# Mutating a nanobody against a phage tail assembly chaperone

The target was a phage tail assembly chaperone from Pyramidobacter.

Target sequence: MADEGTDVKALRDKPVLYPELEYVWNAFATLSGCRQFSIVGAGAIPVSEVLAYCDLMKIGDVEERSDILYLIQAMDNVFLSEINKTKSKTKAK

Starting nanobody, numbered sequentially along the chain: QVQLQESGGGLVQPGGSLRLSCAASGSTPNIILDGWYRQPPGKQREWVATILGLRKTNYADSVKGRFAISRDNAKNTVYLQMNDLKPEDTAVYYCNAQAYDSESWGQGTQVTVSS

In silico complex, binder last:
Amino acid sequence: MADEGTDVKALRDKPVLYPELEYVWNAFATLSGCRQFSIVGAGAIPVSEVLAYCDLMKIGDVEERSDILYLIQAMDNVFLSEINKTKSKTKAK
Amino acid sequence: QVQLQESGGGLVQPGGSLRLSCAASGSTPNIILDGWYRQPPGKQREWVATILGLRKTNYADSVKGRFAISRDNAKNTVYLQMNDLKPEDTAVYYCNAQAYDSESWGQGTQVTVSS
Repeated sequence: MADEGTDVKALRDKPVLYPELEYVWNAFATLSGCRQFSIVGAGAIPVSEVLAYCDLMKIGDVEERSDILYLIQAMDNVFLSEINKTKSKTKAK
Repeated sequence: QVQLQESGGGLVQPGGSLRLSCAASGSTPNIILDGWYRQPPGKQREWVATILGLRKTNYADSVKGRFAISRDNAKNTVYLQMNDLKPEDTAVYYCNAQAYDSESWGQGTQVTVSS
């Protein structure tokens, strides 16, 4: 079984990349507090809040800011899909 | 949910080049991190290279300067260009993709570097 070498130990021996994901995850968690909610569901994290986050963290490089926006929106896509799907299911009366 | 399929492995002479491909399907816009890993014979799987988001790449020291990871978003495909191959690069190569709270692996492709 070729895939049995893919255990938790192998994943935990991954270098630097998990700390890099942790950084992006922490940014997403912080920015999630800035979204608006309505009776129809959760709204997206505003781009203006992502820009403010980058300013606060002294991230000035245009390419790095673009990457952060991309990552936040990729994560936000999944979050919004999950939370709004759940709200749609509970709406049946 | 993301499905991954590797291709491009094979037999190559030392000093040669090979390009691995990892085609992704499914929820591909949700991918935040793509990577290549390898398992040499009789060894544990080890990290080779990653691309975070659109352009932020990292490499294991053993492959820096010889390997290059890249992403073609139009094709939902991640590549590993392997140059100046050495017998030590012989391994099964696996691609990996991570989204918000999910992770996918390919089935692996064999790369053999022998004189």

All structures and outcomes came from computed predictions of the interface, and nothing was measured in the laboratory.

## Round 1: Pro29 to Arg

Pro29, in the binder's CDR1 loop, only grazed target Tyr70 and Ala74. Its mutation to Arg was predicted to strengthen binding, and the variant became the current lead. Arg29 lay against target Asn77, which the longer side chain was probably better able to reach.

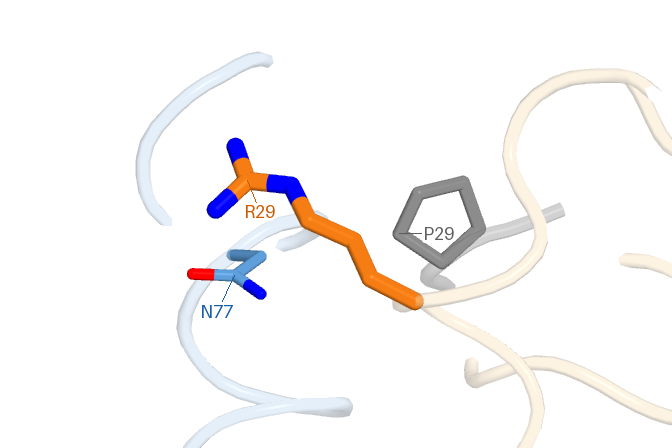
Pro29 to Arg beside target Asn77, with the old side chain gray, the new one orange and the target blue. Only one of the repeated predictions is pictured each time, with dashes for its possible hydrogen bonds; the text follows the consensus of the predictions, so the two can differ.

## Round 2: Leu52 to Phe, Lys56 to Arg, Asp101 to Asn

In CDR2, Leu52 touched target Glu20 and Leu71, and Lys56 also met Glu20. In CDR3, Asp101 rested on target Val78, close to the like charge of Glu82. The variant scored above the current lead, and all three mutations were kept.

Phe52 contacted target Tyr18, Glu20 and Leu21, Arg56 hydrogen-bonded to the Glu20 backbone, and Asn101 stayed on Val78. Aromatic packing, the added bond and relief of charge repulsion could each have helped.

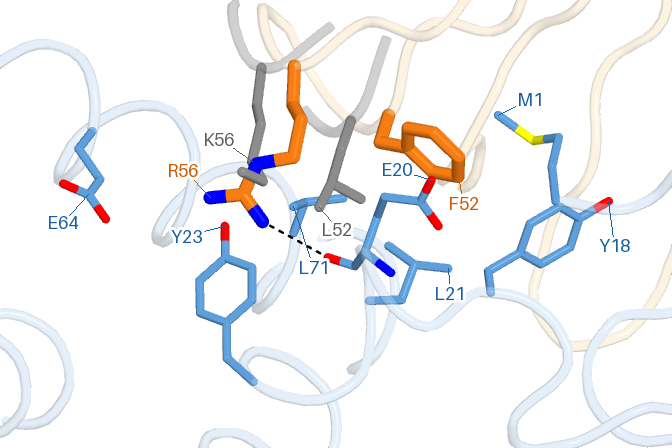
Leu52 to Phe and Lys56 to Arg, with target Tyr18, Glu20, Leu21 and Tyr23.

## Round 3: Leu33 to Ala, Tyr100 to Leu

Leu33 in CDR1 touched target Leu11 and Tyr18. Tyr100 in CDR3 lay against target Arg12, Trp25 and Val78, with backbone hydrogen bonds to Leu11 and Arg12. Predicted to bind better, the double mutant became the current lead.

Ala33 retained target Tyr18, and Leu100 settled against target Trp25, Met75 and Val78, while contacts with Leu11 fell away. Leucine may have suited this hydrophobic patch better, although neither mutation was tested alone.

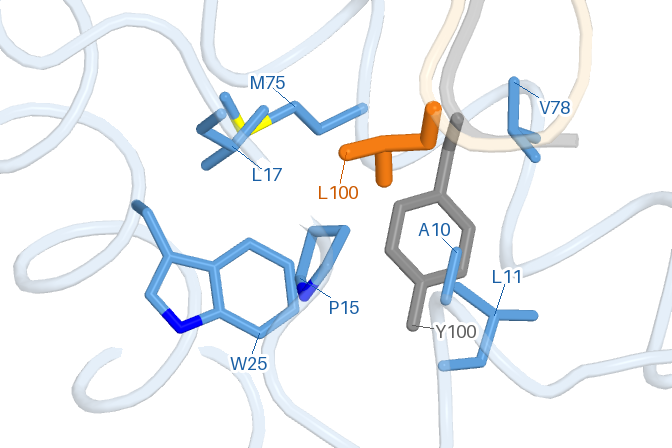
Tyr100 to Leu, with target Leu11, Trp25, Met75 and Val78.

## Round 4: Ile31 to Val, Phe52 to Leu, Gly53 to Gln

The backbone of Ile31 in CDR1 bonded to target Tyr70. Phe52 covered target Tyr18, Glu20 and Leu21, and neighboring Gly53 skimmed target Asp67, Tyr70 and Leu71. This combination scored far below the current lead and was dropped.

Val31 and Leu52 kept the same partners. Gln53 pressed on target Tyr70 and Leu71, while binder Leu54 lost Tyr70, suggesting that the added bulk displaced the loop.

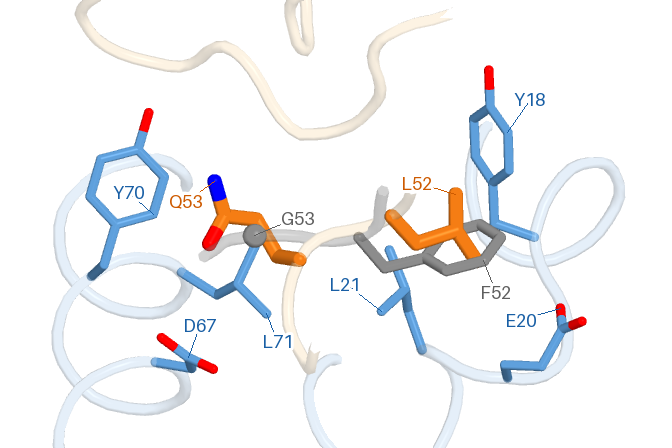
Phe52 to Leu and Gly53 to Gln, with target Tyr18, Leu21, Tyr70 and Leu71.

## Round 5: Gly53 to Asn

Gly53, with its faint contact to the target helix bearing Tyr70, was now mutated alone. Asn was predicted to weaken binding greatly, so Gly stayed.

Asn53 reached target Tyr70 and Leu71, but the binder shifted, and its Leu54 lost both the backbone bond to target Asp67 and the contact with Tyr70. There was apparently little room for a side chain here.

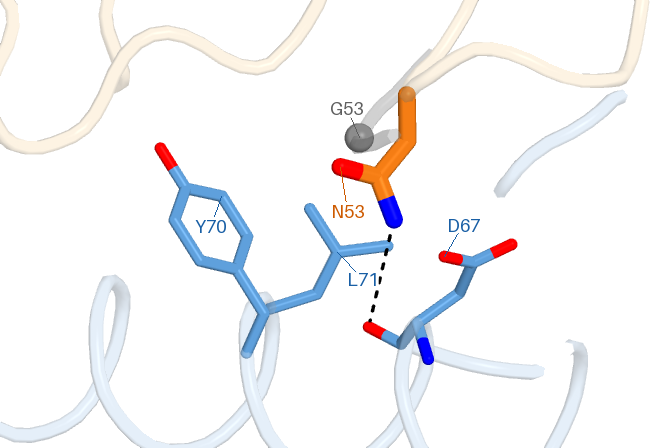
Gly53 to Asn, with target Asp67, Tyr70 and Leu71.

## Round 6: Ile32 to Lys

Ile32 in CDR1 nestled against target Leu21 and Leu71. The Lys variant was predicted to bind far worse and was discarded. It could not be placed reliably on the target, plausibly because burying a charge between leucines is costly.

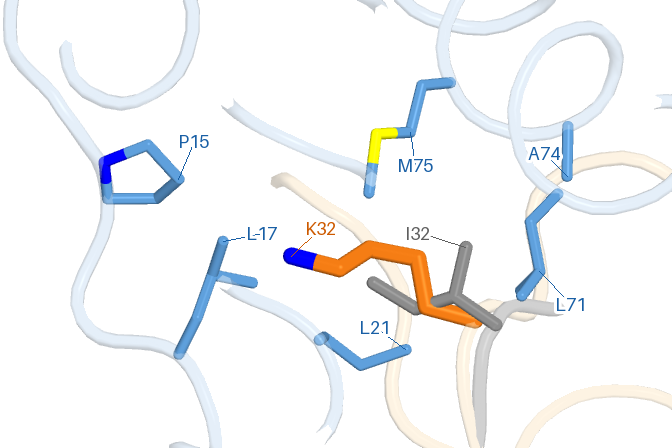
Ile32 to Lys, overlaid on the earlier design's pose, with target Leu21, Leu71 and Met75.

## Round 7: Ile32 to Phe, Gly53 to Ala, Arg55 to Ile

Ile32 met the same target leucines, Gly53 lay near target Tyr70, and Arg55 in CDR2 ran along target Glu63, Glu64 and Asp67. Together the mutations scored far below the current lead, and none was kept.

No dependable binding arrangement emerged. Crowding at positions 32 and 53, or loss of a positive charge beside the acidic patch, might have been responsible.

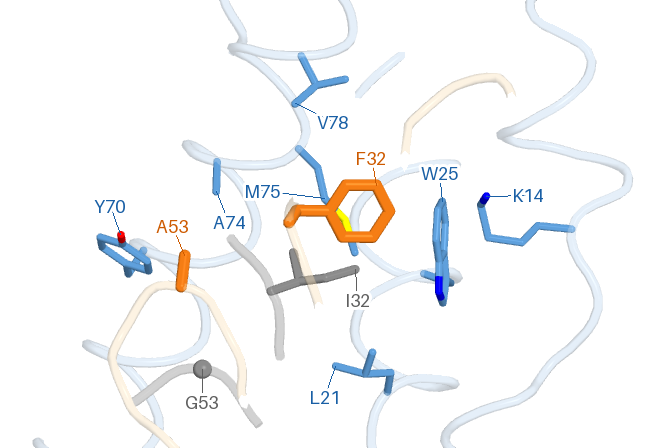
Ile32 to Phe and Gly53 to Ala, with target Leu21, Trp25, Tyr70 and Met75.

## Round 8: Leu54 to Asp, Leu100 to Ile

Leu54 in CDR2 touched target Asp67 and Tyr70, its backbone bonding to Asp67. Leu100 occupied the target's Trp25, Met75 and Val78 patch. The pair was predicted to weaken binding sharply and was set aside.

The modelled complex was too uncertain to assign contacts. Repulsion between Asp54 and target Asp67 was one possible cause, and the altered branching of Ile100 another.

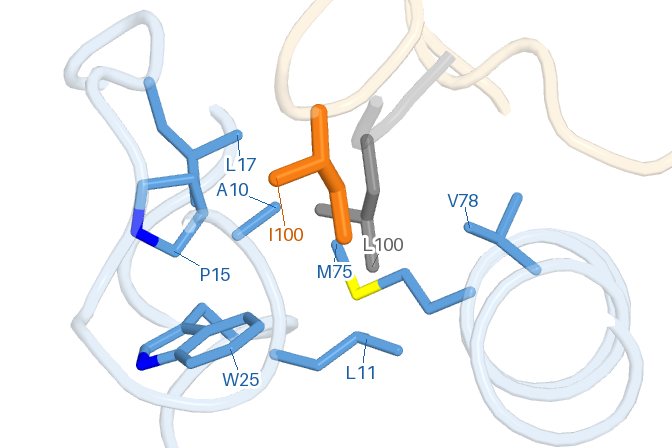
Leu100 to Ile, overlaid on the earlier design's pose, with target Trp25, Met75 and Val78.

## Round 9: Leu54 to Tyr, Arg55 to His

Leu54 lay on target Asp67 and Tyr70, and Arg55 on target Glu63, Glu64 and Asp67. The variant scored about level with the current lead, which was retained.

Tyr54 preserved the backbone bond and the contact with target Tyr70. His55 gave up target Glu64 but hydrogen-bonded to Asp67, perhaps an even trade.

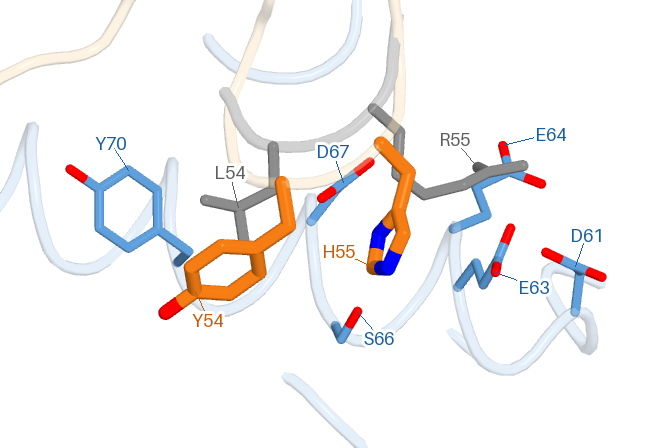
Leu54 to Tyr and Arg55 to His, with target Glu63, Glu64, Asp67 and Tyr70.

## Round 10: Leu54 to Tyr

Here Leu54, the partner of target Asp67 and Tyr70, was changed by itself. Predicted binding was essentially unchanged, and Leu remained. Tyr54 reproduced the old contacts, so the site seemed to accept a ring without rewarding it.

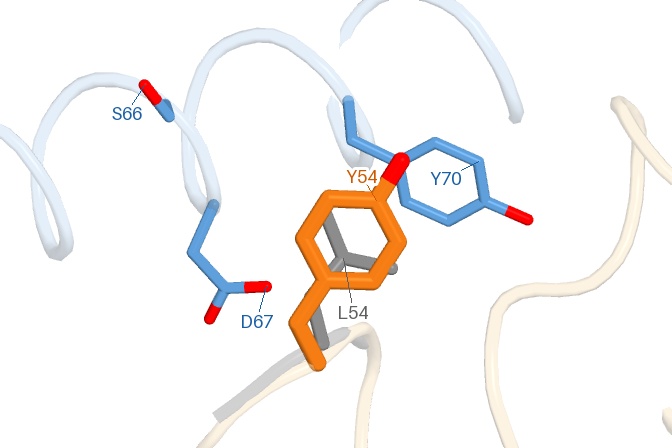
Leu54 to Tyr, with target Ser66, Asp67 and Tyr70.

## Round 11: Leu54 to Gly, Asn101 to Arg

Leu54 held target Asp67 and Tyr70, while Asn101 touched target Val78 and hydrogen-bonded to Glu82. The double mutant was predicted to bind worse and was not carried forward.

Gly54 made no lasting contact, and Arg101 formed a salt bridge with target Glu82 but left Val78. The lost packing probably outweighed the new charge pairing.

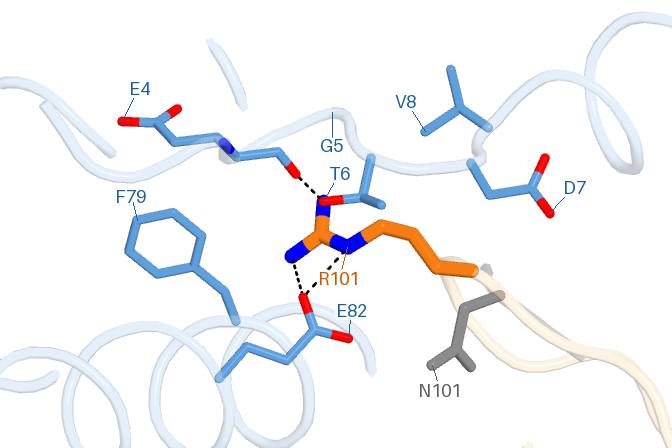
Asn101 to Arg, with target Asp7, Phe79 and Glu82.

## Round 12: Leu54 to His, Asn101 to Leu

Again Leu54 started on target Asp67 and Tyr70, and Asn101 on target Val78 and Glu82. These replacements scored much like the current lead and were not adopted.

His54 kept the backbone bond and target Tyr70. Leu101 lay against target Leu11, Val78 and Glu82, which may have offset its lost hydrogen bond.

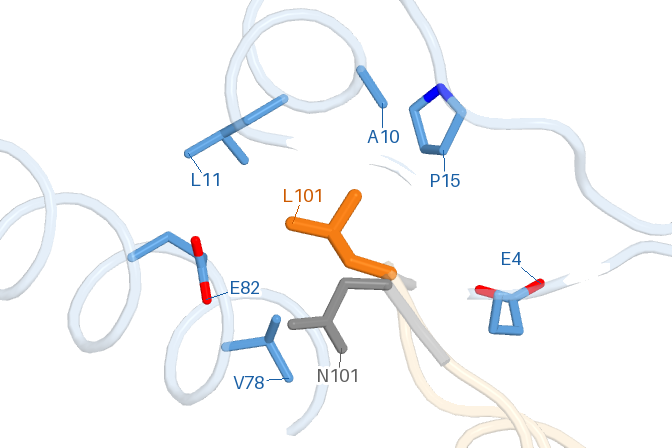
Asn101 to Leu, with target Leu11, Val78 and Glu82.

## Round 13: Phe52 to Asp, Asn58 to Pro, Leu100 to Ile

Phe52 covered target Tyr18, Glu20 and Leu21, Asn58 in CDR2 hydrogen-bonded to Glu20, and Leu100 sat on the patch around target Trp25. The mutations were predicted to weaken binding severely and were rejected.

Asp52 lost target Tyr18 and brought a negative charge near Glu20, while Pro58 lost the hydrogen bond. Ile100 kept its patch and added target Leu11 and Pro15, so the CDR2 changes seemed the likelier cause.

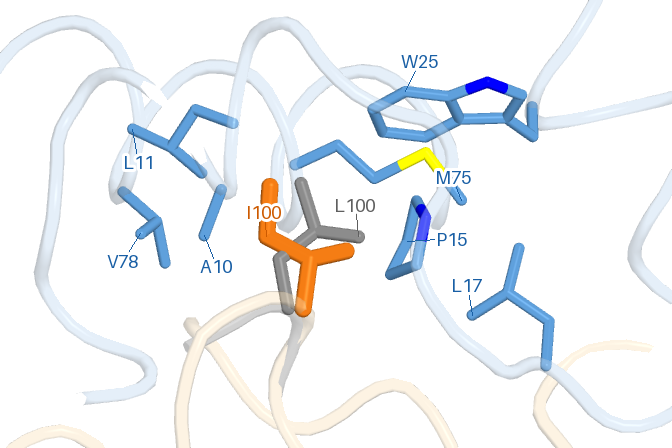
Leu100 to Ile, with target Leu11, Pro15, Trp25, Met75 and Val78.

## Round 14: Asn30 to Ala, Ile32 to Leu, Phe52 to Ile

Asn30 in CDR1 touched target Val78, Ile32 met target Leu21 and Leu71, and Phe52 spanned target Tyr18, Glu20 and Leu21. The result scored far below the current lead, which stood.

Ala30 scarcely reached the target, and Ile52 lost target Glu20, although Leu32 gained target Ala74 and Met75. The losses may have dominated, but the effects could not be separated.

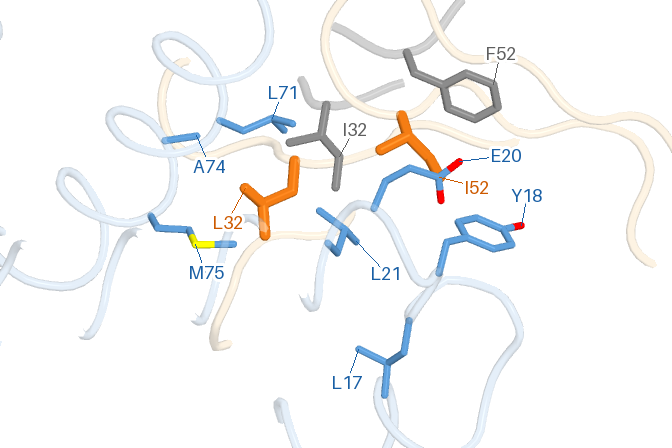
Ile32 to Leu and Phe52 to Ile, with target Tyr18, Glu20, Leu21, Leu71 and Met75.

## Round 15: Arg56 to Lys

Arg56 bonded to the backbone of target Glu20 and leaned on Tyr23. Reverting to Lys made little difference to predicted binding, and Arg stayed. Lys56 kept only target Tyr23, implying that the hydrogen bond contributed little.

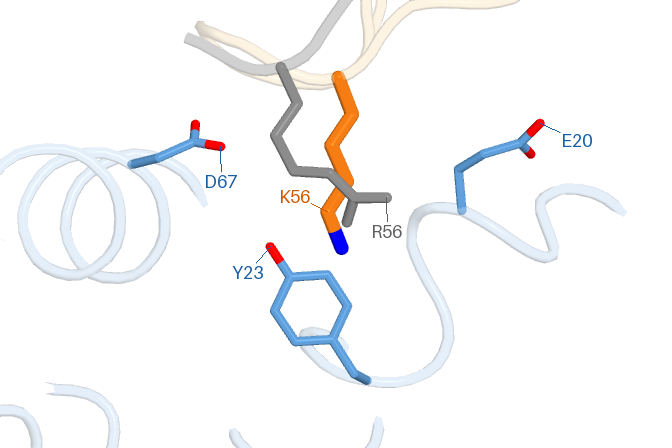
Arg56 to Lys, with target Glu20, Tyr23 and Asp67.

## Round 16: Arg29 to Pro, Thr50 to Val, Leu100 to Val

Arg29 held target Asn77 through packing and a backbone bond, Thr50 in CDR2 brushed target Tyr18, and Leu100 contacted target Trp25, Met75 and Val78. This variant was predicted to bind far worse and was dropped.

The binder shifted, and Pro29 had no stable partner, though Val50 met target Tyr18 and Val100 kept its patch. Losing target Asn77 probably contributed, consistent with round 1.

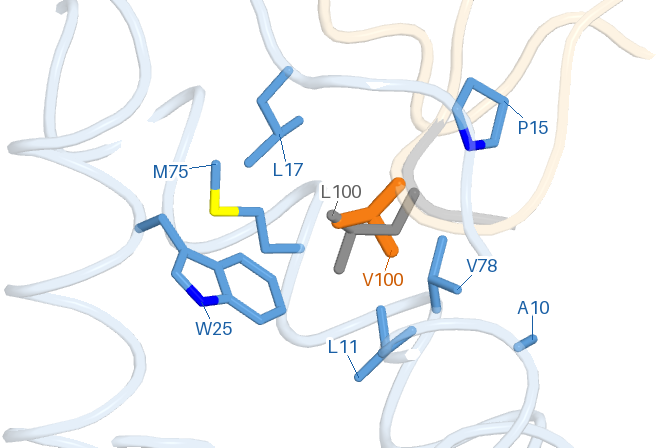
Leu100 to Val, with target Trp25, Met75 and Val78.

## The resulting design

The best design was the lead from round 3, predicted to bind far better than the start and with a confidently modelled interface. It carried Arg29, Ala33, Phe52, Arg56, Leu100 and Asn101.

Final sequence: QVQLQESGGGLVQPGGSLRLSCAASGSTRNIIADGWYRQPPGKQREWVATIFGLRRTNYADSVKGRFAISRDNAKNTVYLQMNDLKPEDTAVYYCNAQALNSESWGQGTQVTVSS

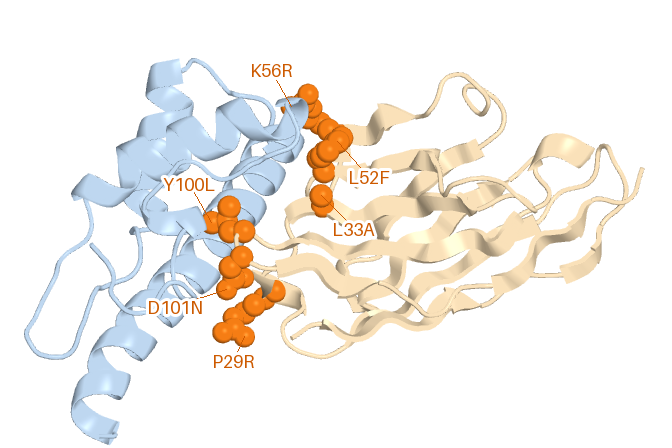
The final complex, with the target pale blue, the binder pale orange and side chains that differ from the start as orange spheres.

## What this target wants from a binder

The predictions favored a hydrophobic center: Ile32 on target Leu21 and Leu71, aromatic Phe52 on target Tyr18 and Leu21, and Leu100 on target Trp25, Met75 and Val78. They also favored Arg29 beside target Asn77, and glycine at position 53, where CDR2 passed close to a target helix.

Other binder positions were more permissive. Position 54 accepted Leu, Tyr or His against target Tyr70, and position 55 took Arg or His by the acidic patch. Arg or Lys served at 56, and uncharged Asn or Leu at 101.

The clearest things to avoid were a positive charge at position 32 and added bulk at 53. Combined mutations also argued, less directly, against Asp near target Glu20, Asp67 or Glu82, against removing the side chain at 54, and against replacing Phe52 or Leu100.